Designing a minibinder against a Bacteroidales tetratricopeptide repeat protein

The target is a tetratricopeptide repeat protein from Bacteroidales, possibly just one domain of it.

Target sequence: MQISVLICPVYINKNYLCVSESRKTKEMEQIDNLKELINQGDVDTAIKQLDQLLQDTSAKEEKDTLYYLRGNAYRKKGDWKQALDNYQYAIEINPDSPAAQARKMAIDILNFYNKDMFNQ

Starting binder, 68 residues: QSVKEKIKELVKLLMKAVQKGDKAKVEELEKEILEILASDESLDPEYKKEIRKFVRLVRKMPELDEDQ

The predicted pose of the binder on its target:
Amino acid sequence: MQISVLICPVYINKNYLCVSESRKTKEMEQIDNLKELINQGDVDTAIKQLDQLLQDTSAKEEKDTLYYLRGNAYRKKGDWKQALDNYQYAIEINPDSPAAQARKMAIDILNFYNKDMFNQ
Amino acid sequence: QSVKEKIKELVKLLMKAVQKGDKAKVEELEKEILEILASDESLDPEYKKEIRKFVRLVRKMPELDEDQ
């Protein structure tokens, strides 16, 4: 039984399903490219792209991931305030986001660095 | 140069490496700090315990970035 072929008239026009999966794959590739930019230290380019994606309504389903990545980019830029804020934005959308652990670790690291015991 | 001042200097370098996500540098600095703490007899044991906790915590941050 070829249910997906017979039920979907667009499969007669083969490109409909391929276009839909191609757009989803393209979005995953864009996220992978952003991760690579951040890993390489090209954080300003990554932040510009993330700003644009977060303003674009077409990226709604991956917003928690985008905020998490922008948090990572800001951290590598040395902007800890923006890093923590963006991690929190991700957590508010998805409490199971990796940003939850990243935010906790960042706070713990910053608190330790500022301890009197360490700095005296 | 006291051992405590050396540890403080290494921890500052470690923080910068963690900020940048430089995993190789983080591992290098972790090793150096832990070796100094293991061989040292002059530092307060509670201070050494806190530094080891910090080193372990900081090491996780670069690994988390790679798992993305």
């Amino acid at each position: 039984m070829q249910i997906s072929v017979l039920i979907c008239p667009v499969y007669i026009n083969k490109n409909y399903l391929c276009v839909s999966e191609s757009r989803k794959t393209k979005e995953m590739e864009q996220i992978d490219n952003l991760k690579e930019l951040i890993n390489q230290g090209d954080v300003d380019t990554a932040i510009k792209q993330l700003d644009q994606l977060l303003q674009d309504t077409s990226a709604k389903e991956e917003k928690d991931t985008l905020y998490y990545l922008r948090g990572n980019a800001y951290r590598k830029k040395g902007d800890w305030k923006q890093a923590l804020d963006n991690y929190q934005y991700a957590i508010e959308i998805n409490p199971d986001s990796p940003a939850a652990q990243a935010r906790k670790m960042a706070i713990d690291i910053l608190n330790f660095y500022n301890k009197d015991m360490f700095n005296q | 140069q006291s051992v405590k001042e050396k540890i403080k200097e290494l921890v500052k370098l470690l923080m910068k490496a963690v900020q940048k996500g430089d995993k190789a540098k983080v591992e290098e600095l972790e090793k150096e700090i832990l070796e100094i703490l293991a061989s040292d007899e002059s530092l307060d044991p509670e201070y050494k315990k806190e530094i080891r906790k910090f080193v372990r915590l900081v090491r996780k941050m670069p690994e988390l970035d790679e798992d993305q």

The site is mostly helical. It includes a nonpolar stretch of the target (Met105, Ile109, Phe112, Tyr113), a region around Arg75, Lys76 and Trp80, and an edge at Tyr68 and Pro98. The binder meets it with helices 1 and 3 and its tail.

Every replacement is in the binder, and each variant is compared with the incumbent, the best design so far. All structures and binding effects are computed estimates that only experiments could confirm.

1. Q: Binder Lys12, in helix 1, grazes target Tyr113. Is predicted binding lost on changing lysine 12 to arginine? A: No, it is preserved, and the incumbent stays. Arginine also only grazes Tyr113, so one long cation seems to serve like the other, though binder Lys8 and Leu64 each give up some packing.

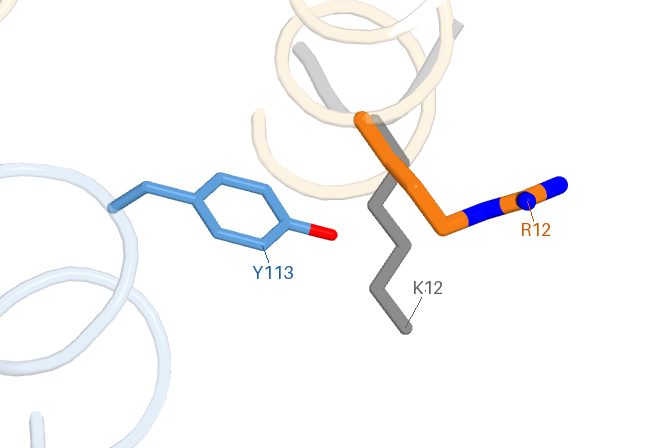
Lysine 12 to arginine beside target Tyr113, with the old side chain gray, the new one orange and target residues blue. Each close-up shows one of several predicted models, with close polar atoms joined by dashes; only those that persist from model to model count as bonds in the text.

2. Q: Binder Met15, in helix 1, rests on target Ile109 and Tyr113. Is methionine 15 to phenylalanine predicted to make the binder stickier? A: Yes, likely stickier, and this becomes the incumbent. The ring keeps those partners and reaches target Trp80 and Leu110, while binder Gln19 gains a hydrogen bond to Trp80. A broad aromatic face probably fills this nonpolar patch better.

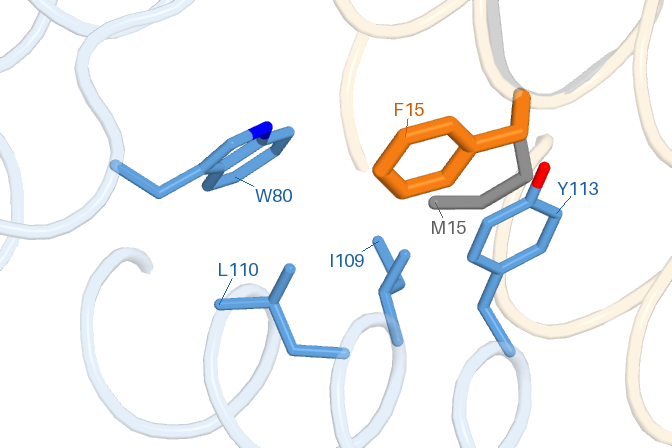
Methionine 15 to phenylalanine with target Trp80, Ile109, Leu110 and Tyr113.

3. Q: Binder Phe54, in helix 3, lies against target Phe112. Does phenylalanine 54 to valine give a weaker or stronger predicted partner? A: Far weaker, it appears, with no reliable bound arrangement. Valine is probably too short to replace the packing between rings.

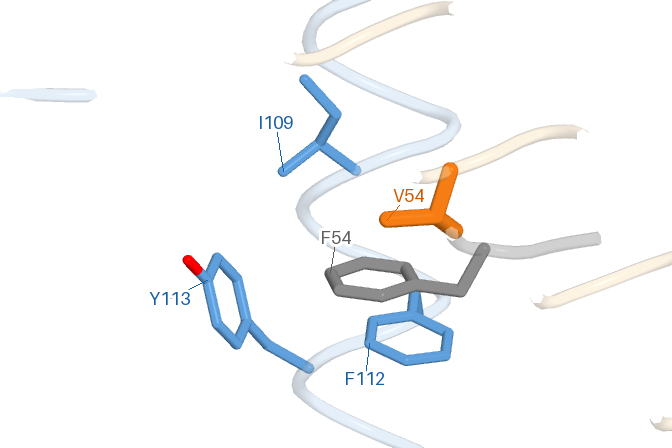
Phenylalanine 54 to valine with target Ile109, Phe112 and Tyr113.

4. Q: Binder Lys8, in helix 1, packs against target Phe118 and hydrogen-bonds to its backbone, while Phe15 covers the Trp80 patch. Would lysine 8 to glutamine with phenylalanine 15 to leucine improve predicted binding? A: No, it is a large setback, and the binder cannot be placed with confidence. Losing the ring may matter, but the two replacements cannot be judged separately.

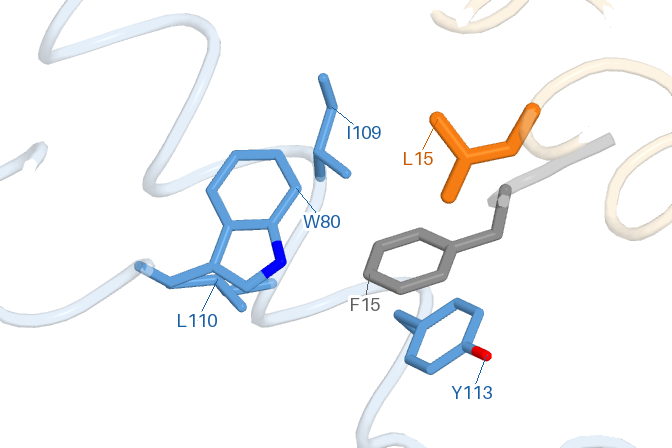
Phenylalanine 15 to leucine with target Trp80, Ile109, Leu110 and Tyr113.

5. Q: Binder Phe15 touches target Trp80, Ile109, Leu110 and Tyr113. After phenylalanine 15 to isoleucine alone, does predicted binding go down? A: Yes, it goes down. Isoleucine reaches only Ile109 and Tyr113. Binder Gln19 loses its hydrogen bond to Trp80, and binder Leu57 and Met61 lose touch with Ile109. Being nonpolar is apparently not enough without the ring's reach.

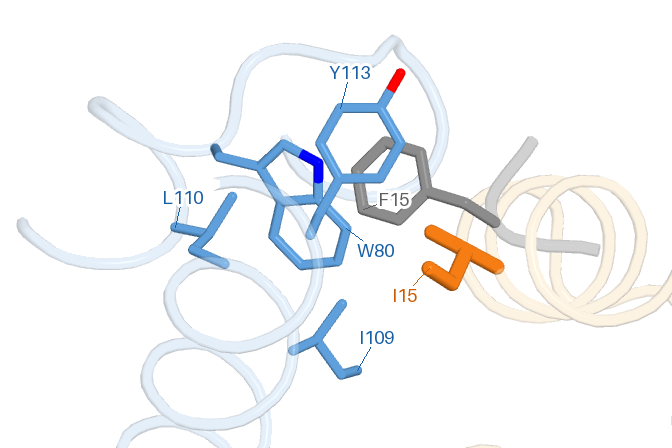
Phenylalanine 15 to isoleucine with target Trp80, Ile109, Leu110 and Tyr113.

6. Q: Binder Leu57, in helix 3, leans on target Asp108 and Ile109. Does leucine 57 to methionine give a stronger or weaker predicted binder? A: Neither, so leucine stays. Methionine keeps those partners and adds target Phe112, but an extra contact need not bring a gain.

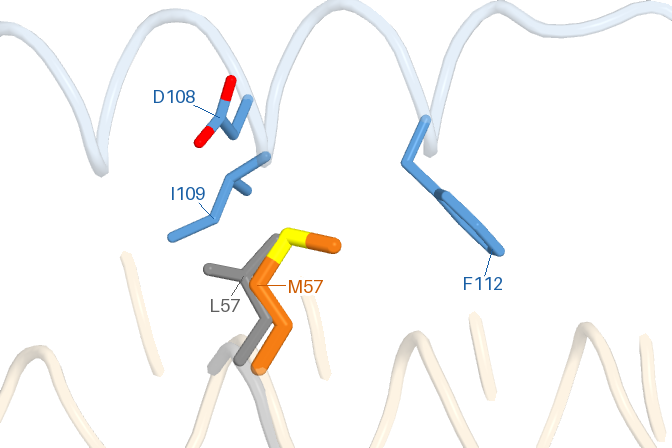
Leucine 57 to methionine with target Asp108, Ile109 and Phe112.

7. Q: Binder Gln68, ending the tail, packs against target Tyr68 and Pro98 and makes a backbone hydrogen bond to target Lys35. Does modelled binding suffer with glutamine 68 to asparagine? A: No, it improves, and this becomes the incumbent. The shorter amide keeps the same contacts, while binder Met61 loses touch with target Ile109. The contacts do not explain the gain.

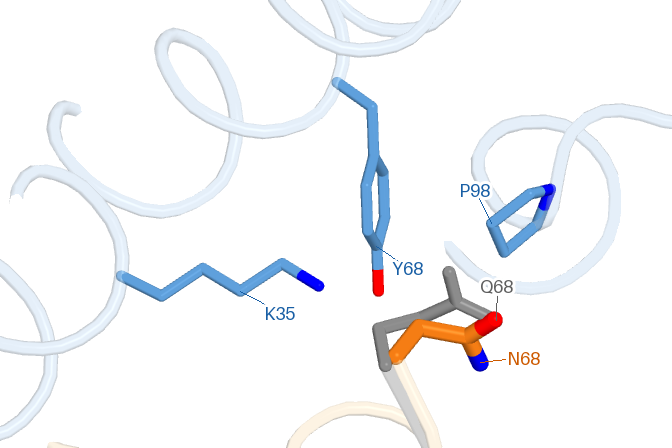
Glutamine 68 to asparagine with target Lys35, Tyr68 and Pro98.

8. Q: In helix 1, binder Lys12 and Lys20 brush target Tyr113 and Lys76, respectively. Are lysine 12 to arginine and lysine 20 to arginine together expected to make the binder stickier? A: No, likely unchanged. Both arginines keep the charge and remain just as peripheral.

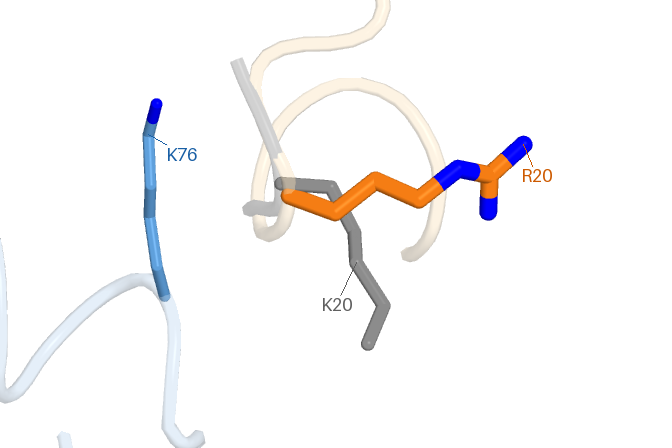
Lysine 20 to arginine beside target Lys76.

9. Q: Binder Met61, in helix 3, nestles against target Arg75, Met105 and Ala106. Does methionine 61 to phenylalanine make a weaker or stronger partner in the model? A: Weaker, it appears. The ring adds target Ile109, but binder Leu64 loses contact with Met105. A rigid ring may crowd a space that flexible methionine fits.

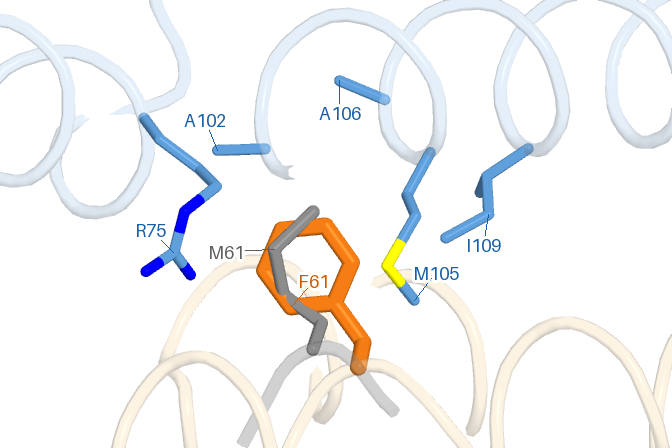
Methionine 61 to phenylalanine with target Arg75, Ala102, Met105, Ala106 and Ile109.

10. Q: Binder Leu64, in helix 3, sits on target Gln101, Ala102 and Met105. Would leucine 64 to histidine improve on the incumbent's predicted binding? A: No, it is a large setback. Histidine finds no lasting partner, and binder Asn68 loses its hydrogen bond to target Lys35, although binder Lys53 and Met61 gain packing. In this design, the more polar ring seems to unseat the binder's end.

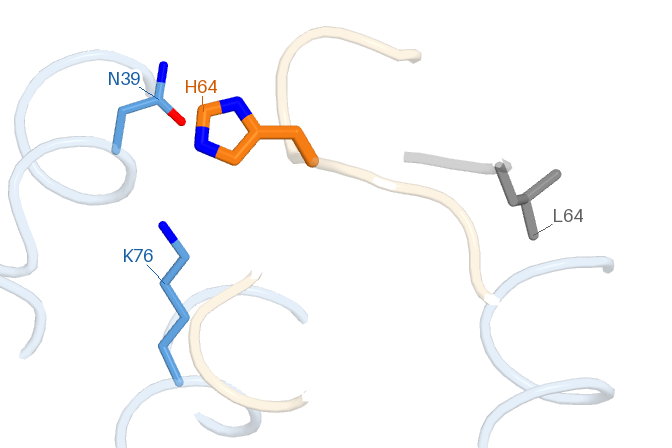
Leucine 64 to histidine, with the incumbent superimposed on the variant's pose and target Asn39 and Lys76 drawn.

11. Q: Binder Glu27, in helix 2, has no stable contact with the target. Does predicted binding drop after glutamate 27 to leucine? A: No, it stays level, and glutamate remains. Leucine makes no stable contact either, presumably because the position lies outside the interface.

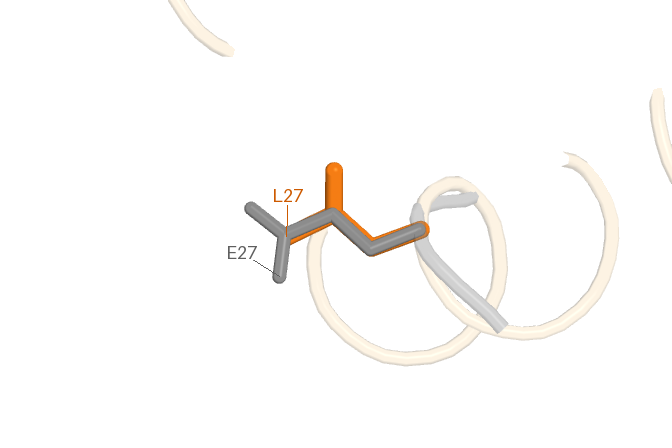
Glutamate 27 to leucine, with no target residue close enough to draw.

12. Q: Binder Phe15 covers the target's Trp80 patch, and Met61 meets target Arg75, Met105 and Ala106. Is phenylalanine 15 to methionine with methionine 61 to arginine expected to bind more strongly or more weakly? A: Far more weakly, with no dependable placement. Returning to Met15 undoes an earlier gain, and Arg61 would put a positive charge near target Arg75 on a largely nonpolar surface. Both may contribute.

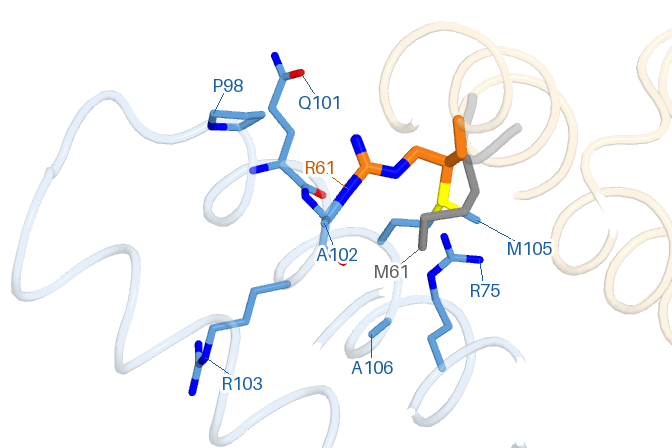
Methionine 61 to arginine with target Arg75, Pro98, Ala102, Met105, Ala106 and neighbors.

13. Q: In helix 3, binder Tyr47 skims target Met117, and Pro62 makes no regular contact. Is predicted binding lost with tyrosine 47 to tryptophan and proline 62 to valine? A: No, it is gained, and both enter the incumbent. Trp47 packs against target Gln120, while Val62 stays clear of the target. Binder Lys12, Val18 and Met61 gain packing on target Tyr113, Ile109 and Ala102, respectively. The larger ring may help, or removing proline may steady the helix, but neither is tested alone.

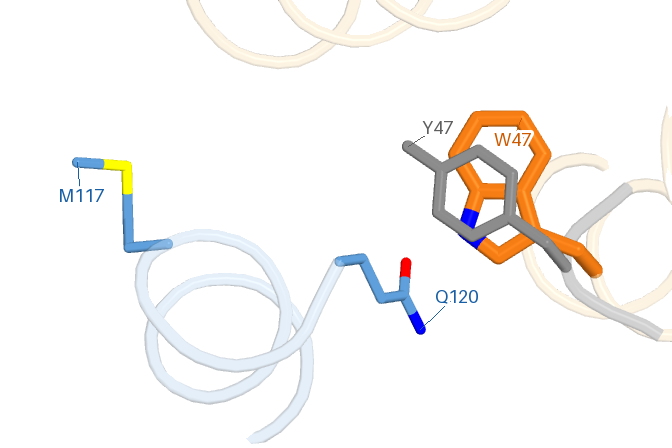
Tyrosine 47 to tryptophan with target Met117 and Gln120.

14. Q: Binder Leu64 still rests on target Gln101, Ala102 and Met105. In the present incumbent, is leucine 64 to histidine predicted to make the binder stickier? A: No, likely unchanged, so leucine stays. This time histidine keeps those partners, adds target Tyr68 and Pro98, and hydrogen-bonds to the Pro98 backbone. The contrast with variant 10 suggests that Trp47, Val62 or both help the binder accommodate it.

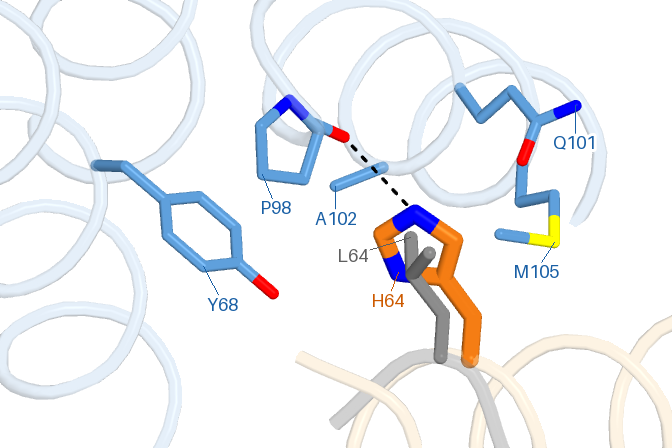
Leucine 64 to histidine with target Tyr68, Pro98, Gln101, Ala102 and Met105.

15. Q: Binder Lys20 makes a backbone hydrogen bond to target Lys76, and Ile51, in helix 3, touches target Phe112. Do lysine 20 to aspartate and isoleucine 51 to valine give a weaker or stronger predicted partner? A: Apparently neither, and the incumbent stays. The bond survives the charge reversal, as a backbone bond can. The shorter Val51 loses Phe112, while binder Phe54 gains target Tyr113, perhaps compensating.

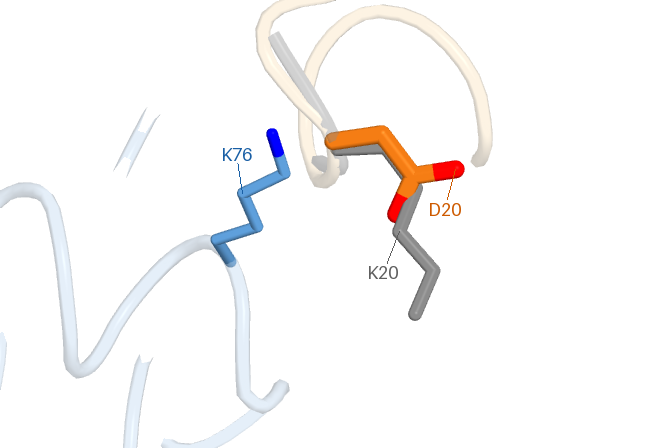
Lysine 20 to aspartate beside target Lys76.

16. Q: In helix 3, binder Glu50 grazes target Phe112, and Asp65 forms a salt bridge with target Arg75. Would glutamate 50 to lysine with aspartate 65 to glutamate improve modelled binding? A: No, it is a lateral change and is not kept. Lys50 only skims target Phe112 and Gln120, while the longer Glu65 bridges to target Arg75 and Lys76. Binder Val11 gains packing, and Val18 and Met61 lose some, so the effects may cancel.

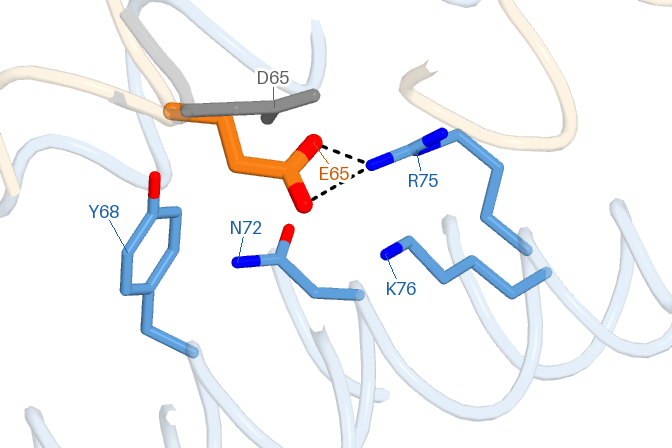
Aspartate 65 to glutamate with target Tyr68, Asn72, Arg75 and Lys76.

17. Q: Binder Asp65 pairs with target Arg75. Does predicted binding fall after aspartate 65 to valine? A: No, it stays level, and aspartate remains. Valine packs against Arg75 instead, while binder Met61 loses target Arg75 and Ala102. The salt bridge seems dispensable, perhaps because water competes for those charges.

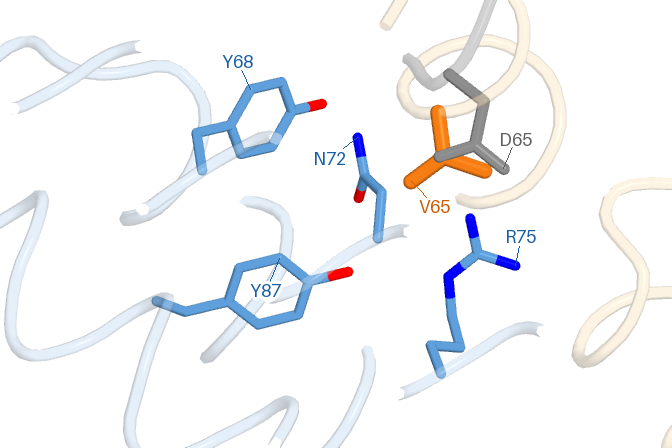
Aspartate 65 to valine with target Tyr68, Asn72, Arg75 and Tyr87.

The best design overall is variant 13, carrying Phe15, Trp47, Val62 and Asn68. Its interface is modelled with confidence, and its predicted binding is far better than that of the starting design.

Final sequence: QSVKEKIKELVKLLFKAVQKGDKAKVEELEKEILEILASDESLDPEWKKEIRKFVRLVRKMVELDEDN

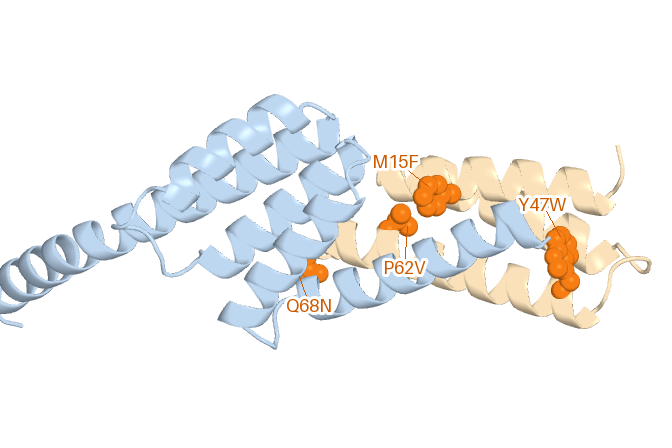
The final complex, with the target pale blue, the binder pale orange and side chains that differ from the start as orange spheres.

For this target, the predictions favor a nonpolar core around its Ile109. That means phenylalanine at binder position 15 to span target Trp80 to Tyr113, phenylalanine at 54 against target Phe112, and flexible methionine at 61 over target Met105 and Ala106. Leucine or methionine suits binder position 57, and leucine is the safer choice at 64, where tolerance of histidine depends on the rest of the design.

At the edges, the predictions favor asparagine over glutamine at binder position 68, and Trp47 with Val62 as a pair. Binder positions 12, 20, 27, 50, 51 and 65 tolerate the replacements tried, and extra contacts or salt bridges guarantee no gain. The predictions argue against smaller side chains at 15 or 54 and a bulky ring at 61. Arginine at 61 and glutamine at 8 remain suspect, though each is tested only alongside loss of Phe15.